# Changing a nanobody against an HTH cro/C1-type domain

The target was an HTH cro/C1-type domain-containing protein from Actinomycetota.

Target sequence: MAKSTKVVGLDWLYRKMDEHEYSSLQAVAEACDLNRGNLYRYFTFETRPSIEVLPKLCSGLNASPLEVLTALGIQFD

Starting nanobody, numbered sequentially along the chain: DVQLVESGGGLVQPGGSLRLSCAYSGSTLRNAAMDWYRQAPGKERELVAGISRDKGTGADSTNYADSVKGRFTISRDSAKNTVYLQMNSLKPEDTAVYYCNALWEYRYRAGMYWGQGTQVTVSS

Folding the sequences together gives this model.
Amino acid sequence: MAKSTKVVGLDWLYRKMDEHEYSSLQAVAEACDLNRGNLYRYFTFETRPSIEVLPKLCSGLNASPLEVLTALGIQFD
Amino acid sequence: DVQLVESGGGLVQPGGSLRLSCAYSGSTLRNAAMDWYRQAPGKERELVAGISRDKGTGADSTNYADSVKGRFTISRDSAKNTVYLQMNSLKPEDTAVYYCNALWEYRYRAGMYWGQGTQVTVSS
């Protein structure tokens, strides 16, 4: 089946916030040691994060690199 | 309803100082985190400094890009609905259009607003 049910972007991020009981994007940013504005821009696809951001997202959200990259809109074939 | 208006840009010599101001309006921005970004020709817009309310203490929390730490200071006067960027020891590489930015959020909704930008040029 060609259709995808993947959750990406802000929708994915909000689901992760529920999992970890983060109350806001600011709380996620603090947990990841990232700026909240840039976090928003990454997950709205306004800008691409540098490679150094990936470990911070994985650690703060307890998510695998594949999961995070998928949420950032990267397709793997 | 929502407005962000930057001012204070201009031409300055290396080593000089400028203070940028961002006046913001709209009840949506009362608790918004406020950031300064900049964009030099041919480059992506980058974070310079941010200020937000610490939920635990209620005090403002600040952060800075490494390239401006020790030279730039962000501050907020909530009574005047204004955020400032004090820029000292300016270098030619600080030349850019500087943008005020607000991110509001409520429950699982958020929005981002940009000002029009103000030009800062550091040149001999």

All structures and effects on binding were computed predictions, not measurements.

Trial 1. In predicted binding, changing the nanobody's leucine 103 to phenylalanine, tyrosine 108 to tryptophan and arginine 109 to leucine was a large step backward from the starting template. In CDR3, Leu103 had rested against target Arg36 and Tyr40, while Tyr108 lay against Tyr14, Met17 and Asp18, hydrogen-bonding to the last. Larger rings may not have fitted, but the variant could not be placed reliably.

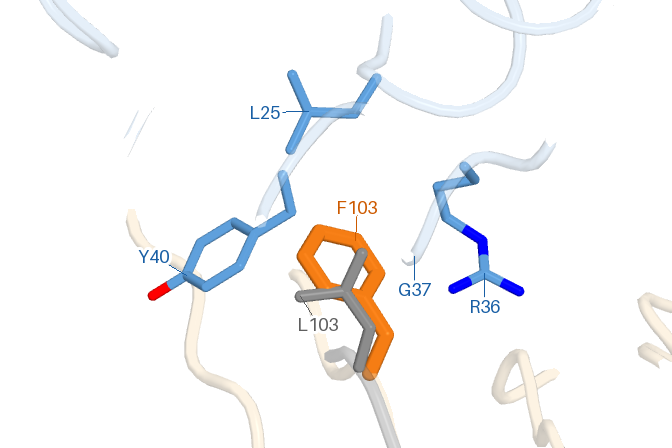
Leucine 103 to phenylalanine, overlaid on the template's pose near target Arg36 and Tyr40, with old side chains gray, new ones orange and target residues blue. Each close-up shows one of several predicted models, with close polar atoms joined by dashes; the text goes by what most predictions agree on, which may be fewer bonds.

Trial 2. Changing leucine 103 to tyrosine and glutamate 105 to threonine seemed to hurt predicted binding badly. Glu105 had hydrogen-bonded to the target backbone at Leu25 and Gln26, which the shorter threonine might not reach. No dependable complex emerged to separate the two effects.

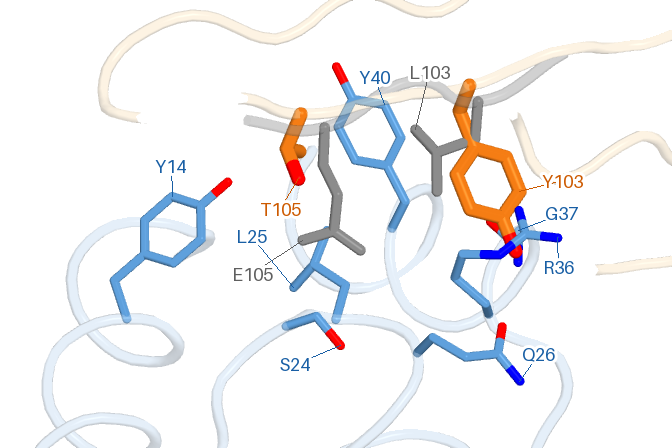
Leucine 103 to tyrosine and glutamate 105 to threonine, overlaid near target Leu25, Gln26, Arg36 and Tyr40.

Trial 3. Lysine 55 to threonine, leucine 103 to histidine and arginine 109 to serine greatly destabilized the modelled complex, leaving its geometry uncertain. Lys55 and Arg109 had only grazed the target, so suspicion fell on replacing the well-seated leucine with a polar ring.

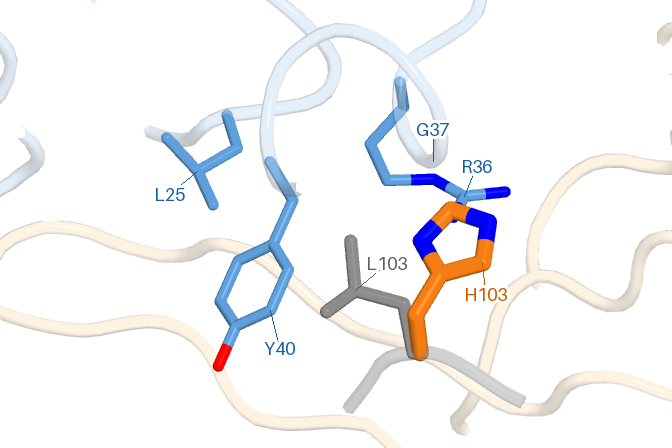
Leucine 103 to histidine, overlaid near target Arg36 and Tyr40.

Trial 4. For predicted binding, aspartate 35 to phenylalanine with tyrosine 108 to serine fell far behind the template. Asp35 in CDR1 had formed a salt bridge with target Arg36, which phenylalanine cannot do, and serine lacked the ring that had covered target Tyr14 and Met17. Either loss could explain why no trustworthy arrangement appeared.

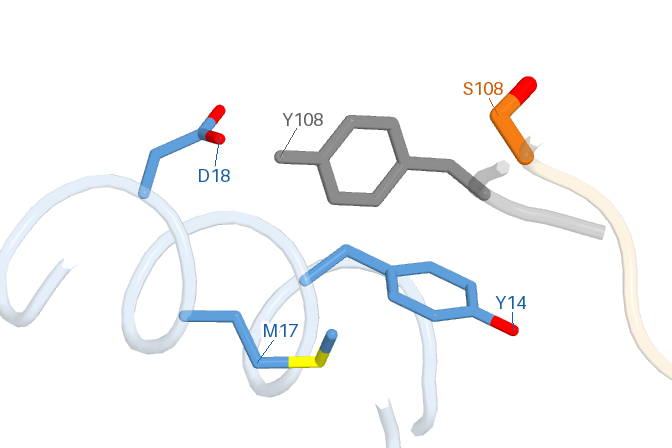
Tyrosine 108 to serine, overlaid near target Tyr14, Met17 and Asp18.

Trial 5. Changing alanine 33 to isoleucine, leucine 103 to arginine and alanine 110 to leucine appeared very harmful to predicted binding. The alanines had sat against target Arg36 and Tyr40, respectively. Added bulk, or a positive charge beside Arg36, may have prevented a settled fit.

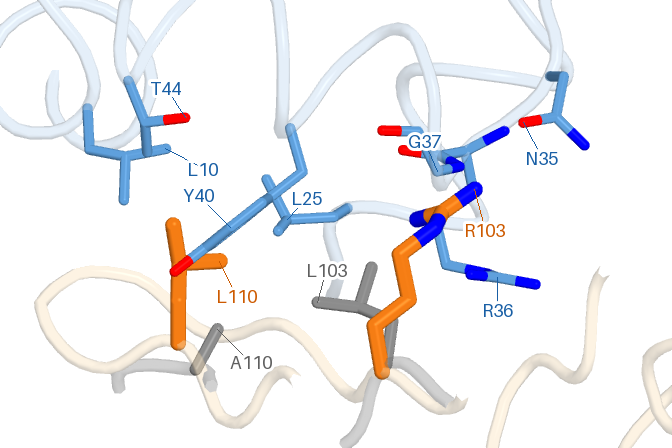
Leucine 103 to arginine and alanine 110 to leucine, overlaid near target Arg36 and Tyr40.

Trial 6. Aspartate 35 to histidine, tyrosine 108 to isoleucine and glycine 111 to leucine sharply destabilized the computed complex. Gly111 had only brushed target Tyr40. Losing the charge paired with target Arg36 and the hydroxyl offered to Asp18 seemed likelier causes, although the new contacts were unresolved.

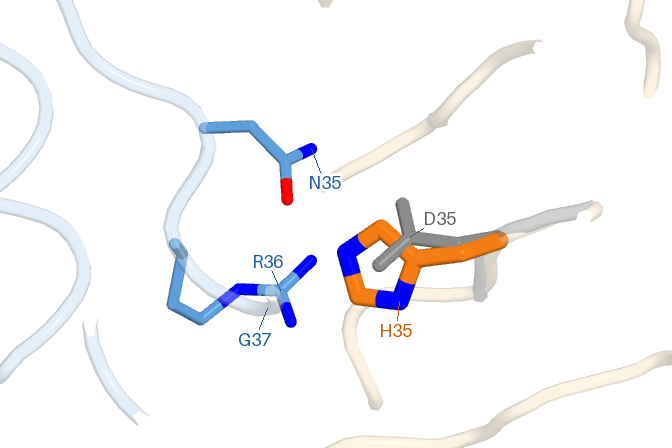
Aspartate 35 to histidine, overlaid near target Asn35, Arg36 and Gly37.

Trial 7. In predicted binding, methionine 34 to glutamate, serine 52 to tyrosine and methionine 112 to tryptophan were a major setback, yielding no credible placement. Flexible Met112 had fitted against target Gly37, Tyr40 and Arg41, where a rigid indole might clash. Position 34 usually faces a nanobody's core, so a charge there could also disturb folding.

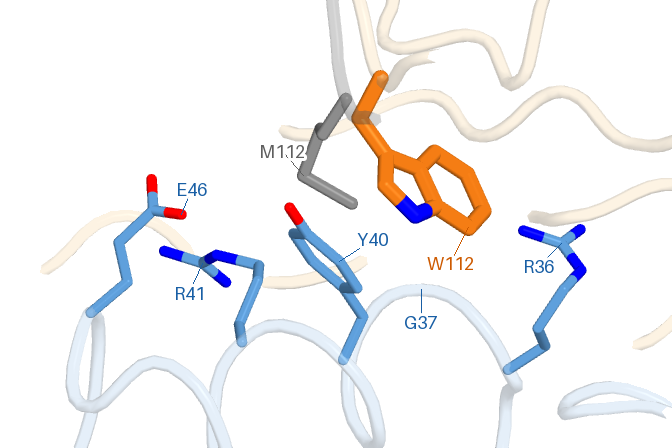
Methionine 112 to tryptophan, overlaid near target Gly37, Tyr40 and Arg41.

Trial 8. Changing alanine 33 to glycine and lysine 55 to glycine seemed to help predicted binding, and this variant became the template. Position 33 now only skimmed target Arg36, and position 55 in CDR2 traded a faint contact with Ser24 for one with Glu30. These contacts did not explain the gain, though glycine may have let the loops settle more comfortably.

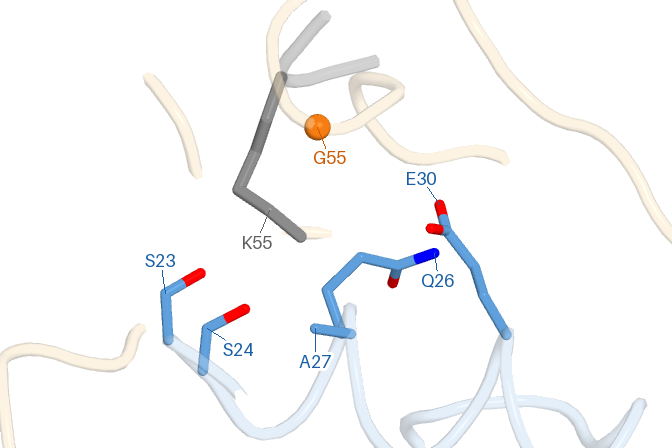
Lysine 55 to glycine near target Ser24 and Glu30.

Trial 9. Arginine 53 to serine with leucine 103 to asparagine severely destabilized the predicted complex. Arg53 had been marginal to target Gln26 and Glu30, whereas Leu103 now added a backbone hydrogen bond to its contact with Arg36. Asparagine could keep that bond in principle but offered less nonpolar surface, and its position remained uncertain.

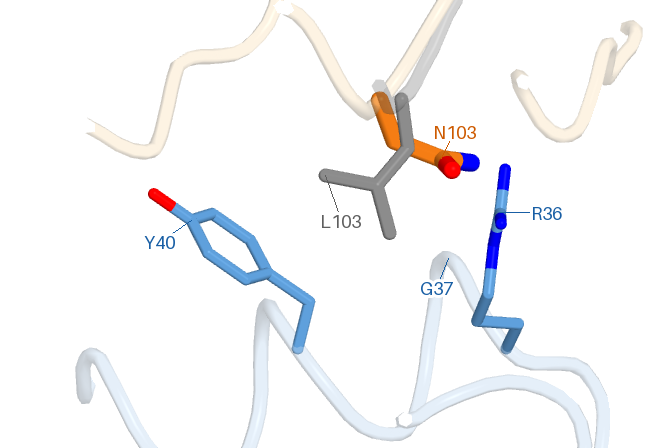
Leucine 103 to asparagine, overlaid near target Arg36, Gly37 and Tyr40.

Trial 10. In predicted binding, serine 52 to glutamine, alanine 59 to asparagine and glycine 111 to leucine were neither a gain nor a loss, so the template stayed. Gln52 leaned against target Gln26 in place of serine's hydrogen bond, while Asn59 and Leu111 made no lasting contact. Framework Glu44 gained a hydrogen bond to target Thr47, so small effects may have cancelled.

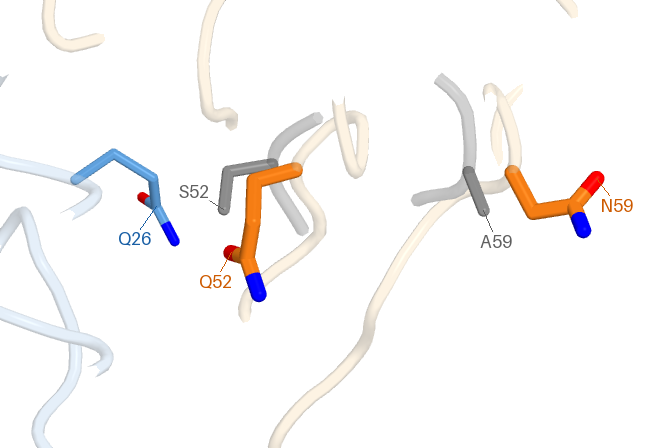
Serine 52 to glutamine and alanine 59 to asparagine, with target Gln26.

Trial 11. Changing threonine 28 to isoleucine, alanine 59 to asparagine and arginine 109 to leucine appeared to help predicted binding, and all were carried forward. Positions 28 and 59 still had no steady partner, and Leu109 grazed target Tyr14 as arginine had. The contacts left the improvement unexplained.

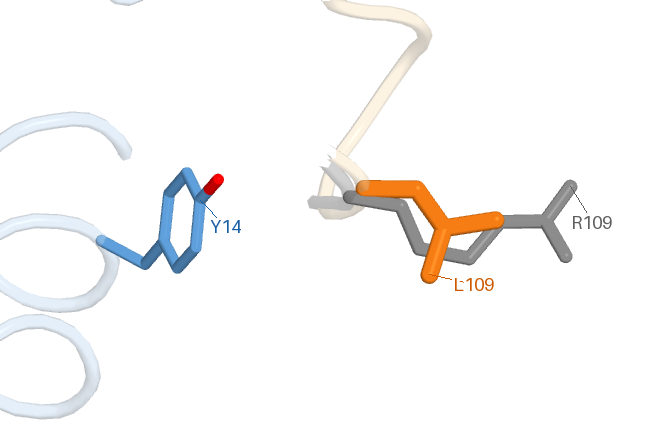
Arginine 109 to leucine beside target Tyr14.

Trial 12. Leucine 103 to methionine with tyrosine 108 to methionine strongly destabilized the modelled complex, which could no longer be positioned with assurance. Both replacements were hydrophobic, but they lacked leucine's branched shape against target Arg36 and Tyr40 and tyrosine's hydroxyl for Asp18. Hydrophobicity alone was apparently insufficient.

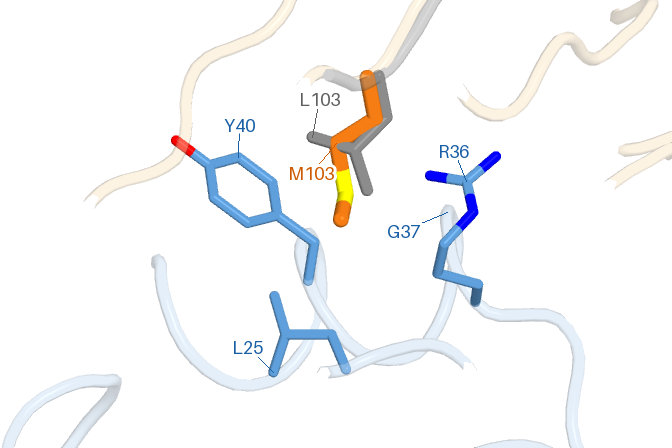
Leucine 103 to methionine near target Arg36 and Tyr40.

Trial 13. For predicted binding, glycine 50 to alanine with leucine 103 to tyrosine was a long step backward, with no clear docking geometry. Gly50 had lightly met target Asn35, where a methyl group might intrude. However, every replacement of Leu103 so far had accompanied a steep decline, making it the stronger suspect.

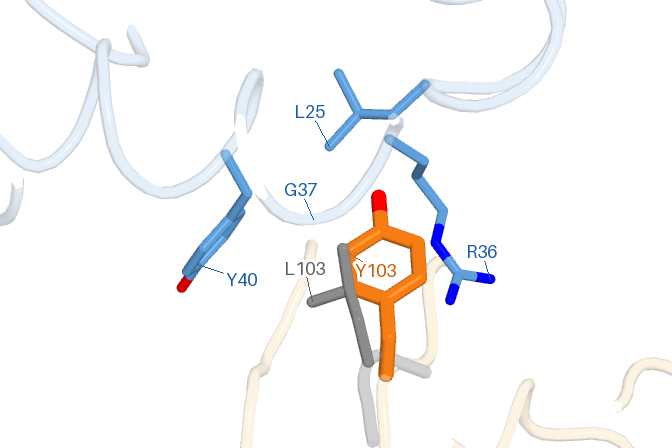
Leucine 103 to tyrosine near target Arg36 and Tyr40.

Trial 14. Changing glycine 33 to serine and glutamate 105 to lysine seemed to hurt predicted binding greatly. In this template, Glu105 formed a salt bridge with target Arg36 besides its bonds to the target backbone. Lysine would probably repel that arginine, and serine might crowd it, though no reliable model showed either.

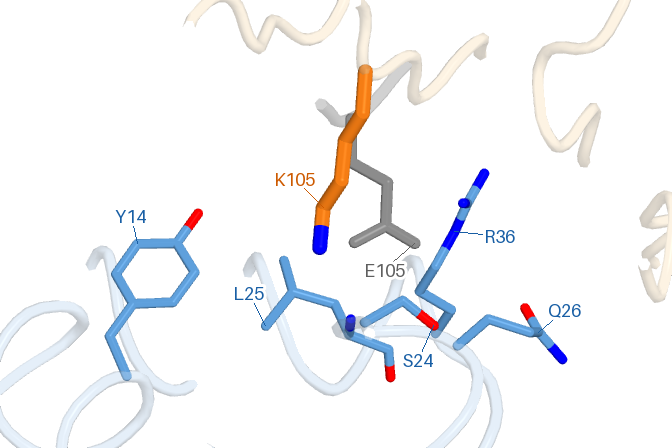
Glutamate 105 to lysine, overlaid near target Leu25, Gln26 and Arg36.

Trial 15. Serine 52 to glutamine with glycine 56 to serine stabilized the predicted complex, giving a new template. Gln52 lay against target Gln26, which Ser52 now only brushed, while Ser56 made no steady contact. Nanobody Asn59 gained a hydrogen bond to target Asp33, and Thr62 settled against Asp33 and Leu34. Since Gln52 had also appeared in the neutral trial 10, the benefit may have depended on accompanying changes reshaping CDR2.

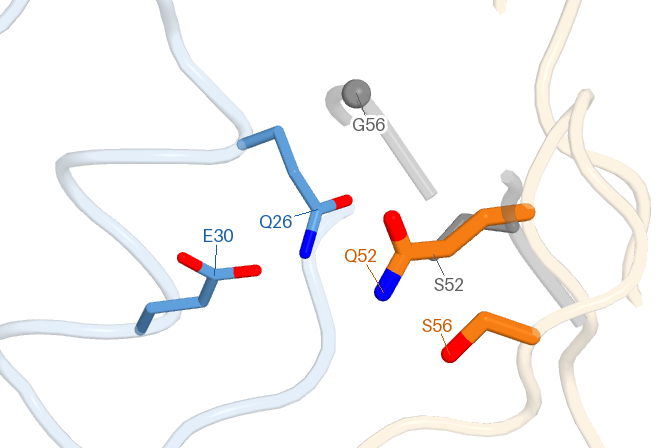
Serine 52 to glutamine and glycine 56 to serine near target Gln26 and Glu30.

Trial 16. In predicted binding, aspartate 35 to leucine, leucine 103 to isoleucine and alanine 110 to tryptophan were far inferior to the template. Asp35 by now only skimmed target Asn35 and Gly37. Altered branching at 103, or an indole where alanine had met target Tyr40, more plausibly explained the lack of a convincing fit.

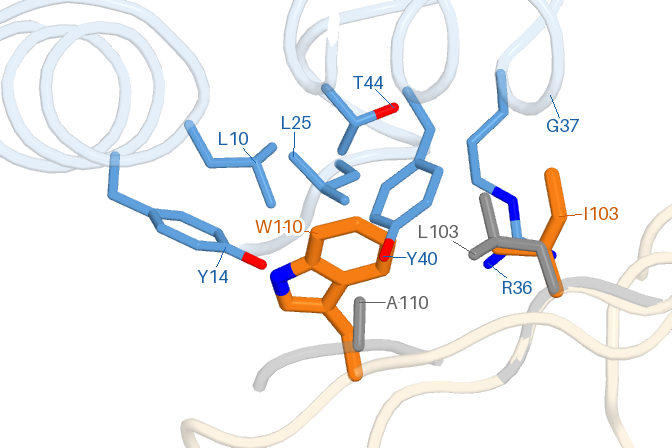
Alanine 110 to tryptophan and leucine 103 to isoleucine, overlaid near target Arg36 and Tyr40.

Trial 17. Changing alanine 32 to tryptophan and glycine 33 to glutamine appeared to damage predicted binding severely. Both small CDR1 residues had been in slight contact with target Arg36. Larger ones may have crowded it, but their contacts could not be established.

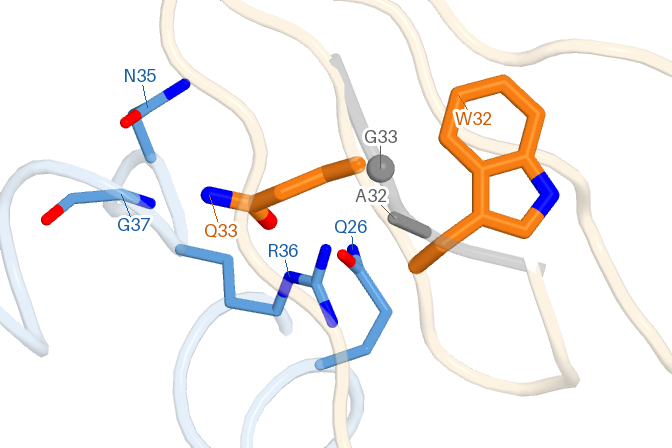
Alanine 32 to tryptophan and glycine 33 to glutamine, overlaid near target Gln26 and Arg36.

The best design came from trial 15 and carried Ile28, Gly33, Gln52, Gly55, Ser56, Asn59 and Leu109. It was predicted to bind far better than the start, through a confidently modelled interface.

Final sequence: DVQLVESGGGLVQPGGSLRLSCAYSGSILRNAGMDWYRQAPGKERELVAGIQRDGSTGNDSTNYADSVKGRFTISRDSAKNTVYLQMNSLKPEDTAVYYCNALWEYRYLAGMYWGQGTQVTVSS

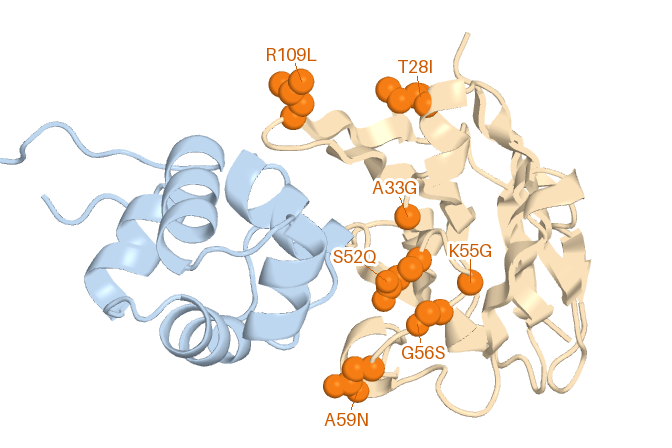
The final complex, with the target pale blue, the nanobody pale orange and side chains differing from the start as orange spheres.

The predictions favored preserving the nanobody's CDR3 contacts: branched Leu103 against target Arg36 and Tyr40, acidic Glu105 for Arg36 and the Leu25 and Gln26 backbone, and Tyr108 with its ring against Tyr14 and Met17 and its hydroxyl toward Asp18. Small Ala110 and flexible Met112 flanked target Tyr40. In the framework, Tyr37 and Asn63 hydrogen-bonded to target Asn38 and Asn35, respectively, while Leu47 met Asn35 and Trp114 met Arg41.

Predicted gains came from changes around this core, with glycine at 33 and polar Gln52, Asn59 and Thr62 facing target Gln26, Asp33 and Leu34. The predictions disfavored replacing Leu103, Glu105 or Tyr108, and adding bulk or positive charge near target Arg36. Because changes always came in groups, these preferences for individual positions remained inferences.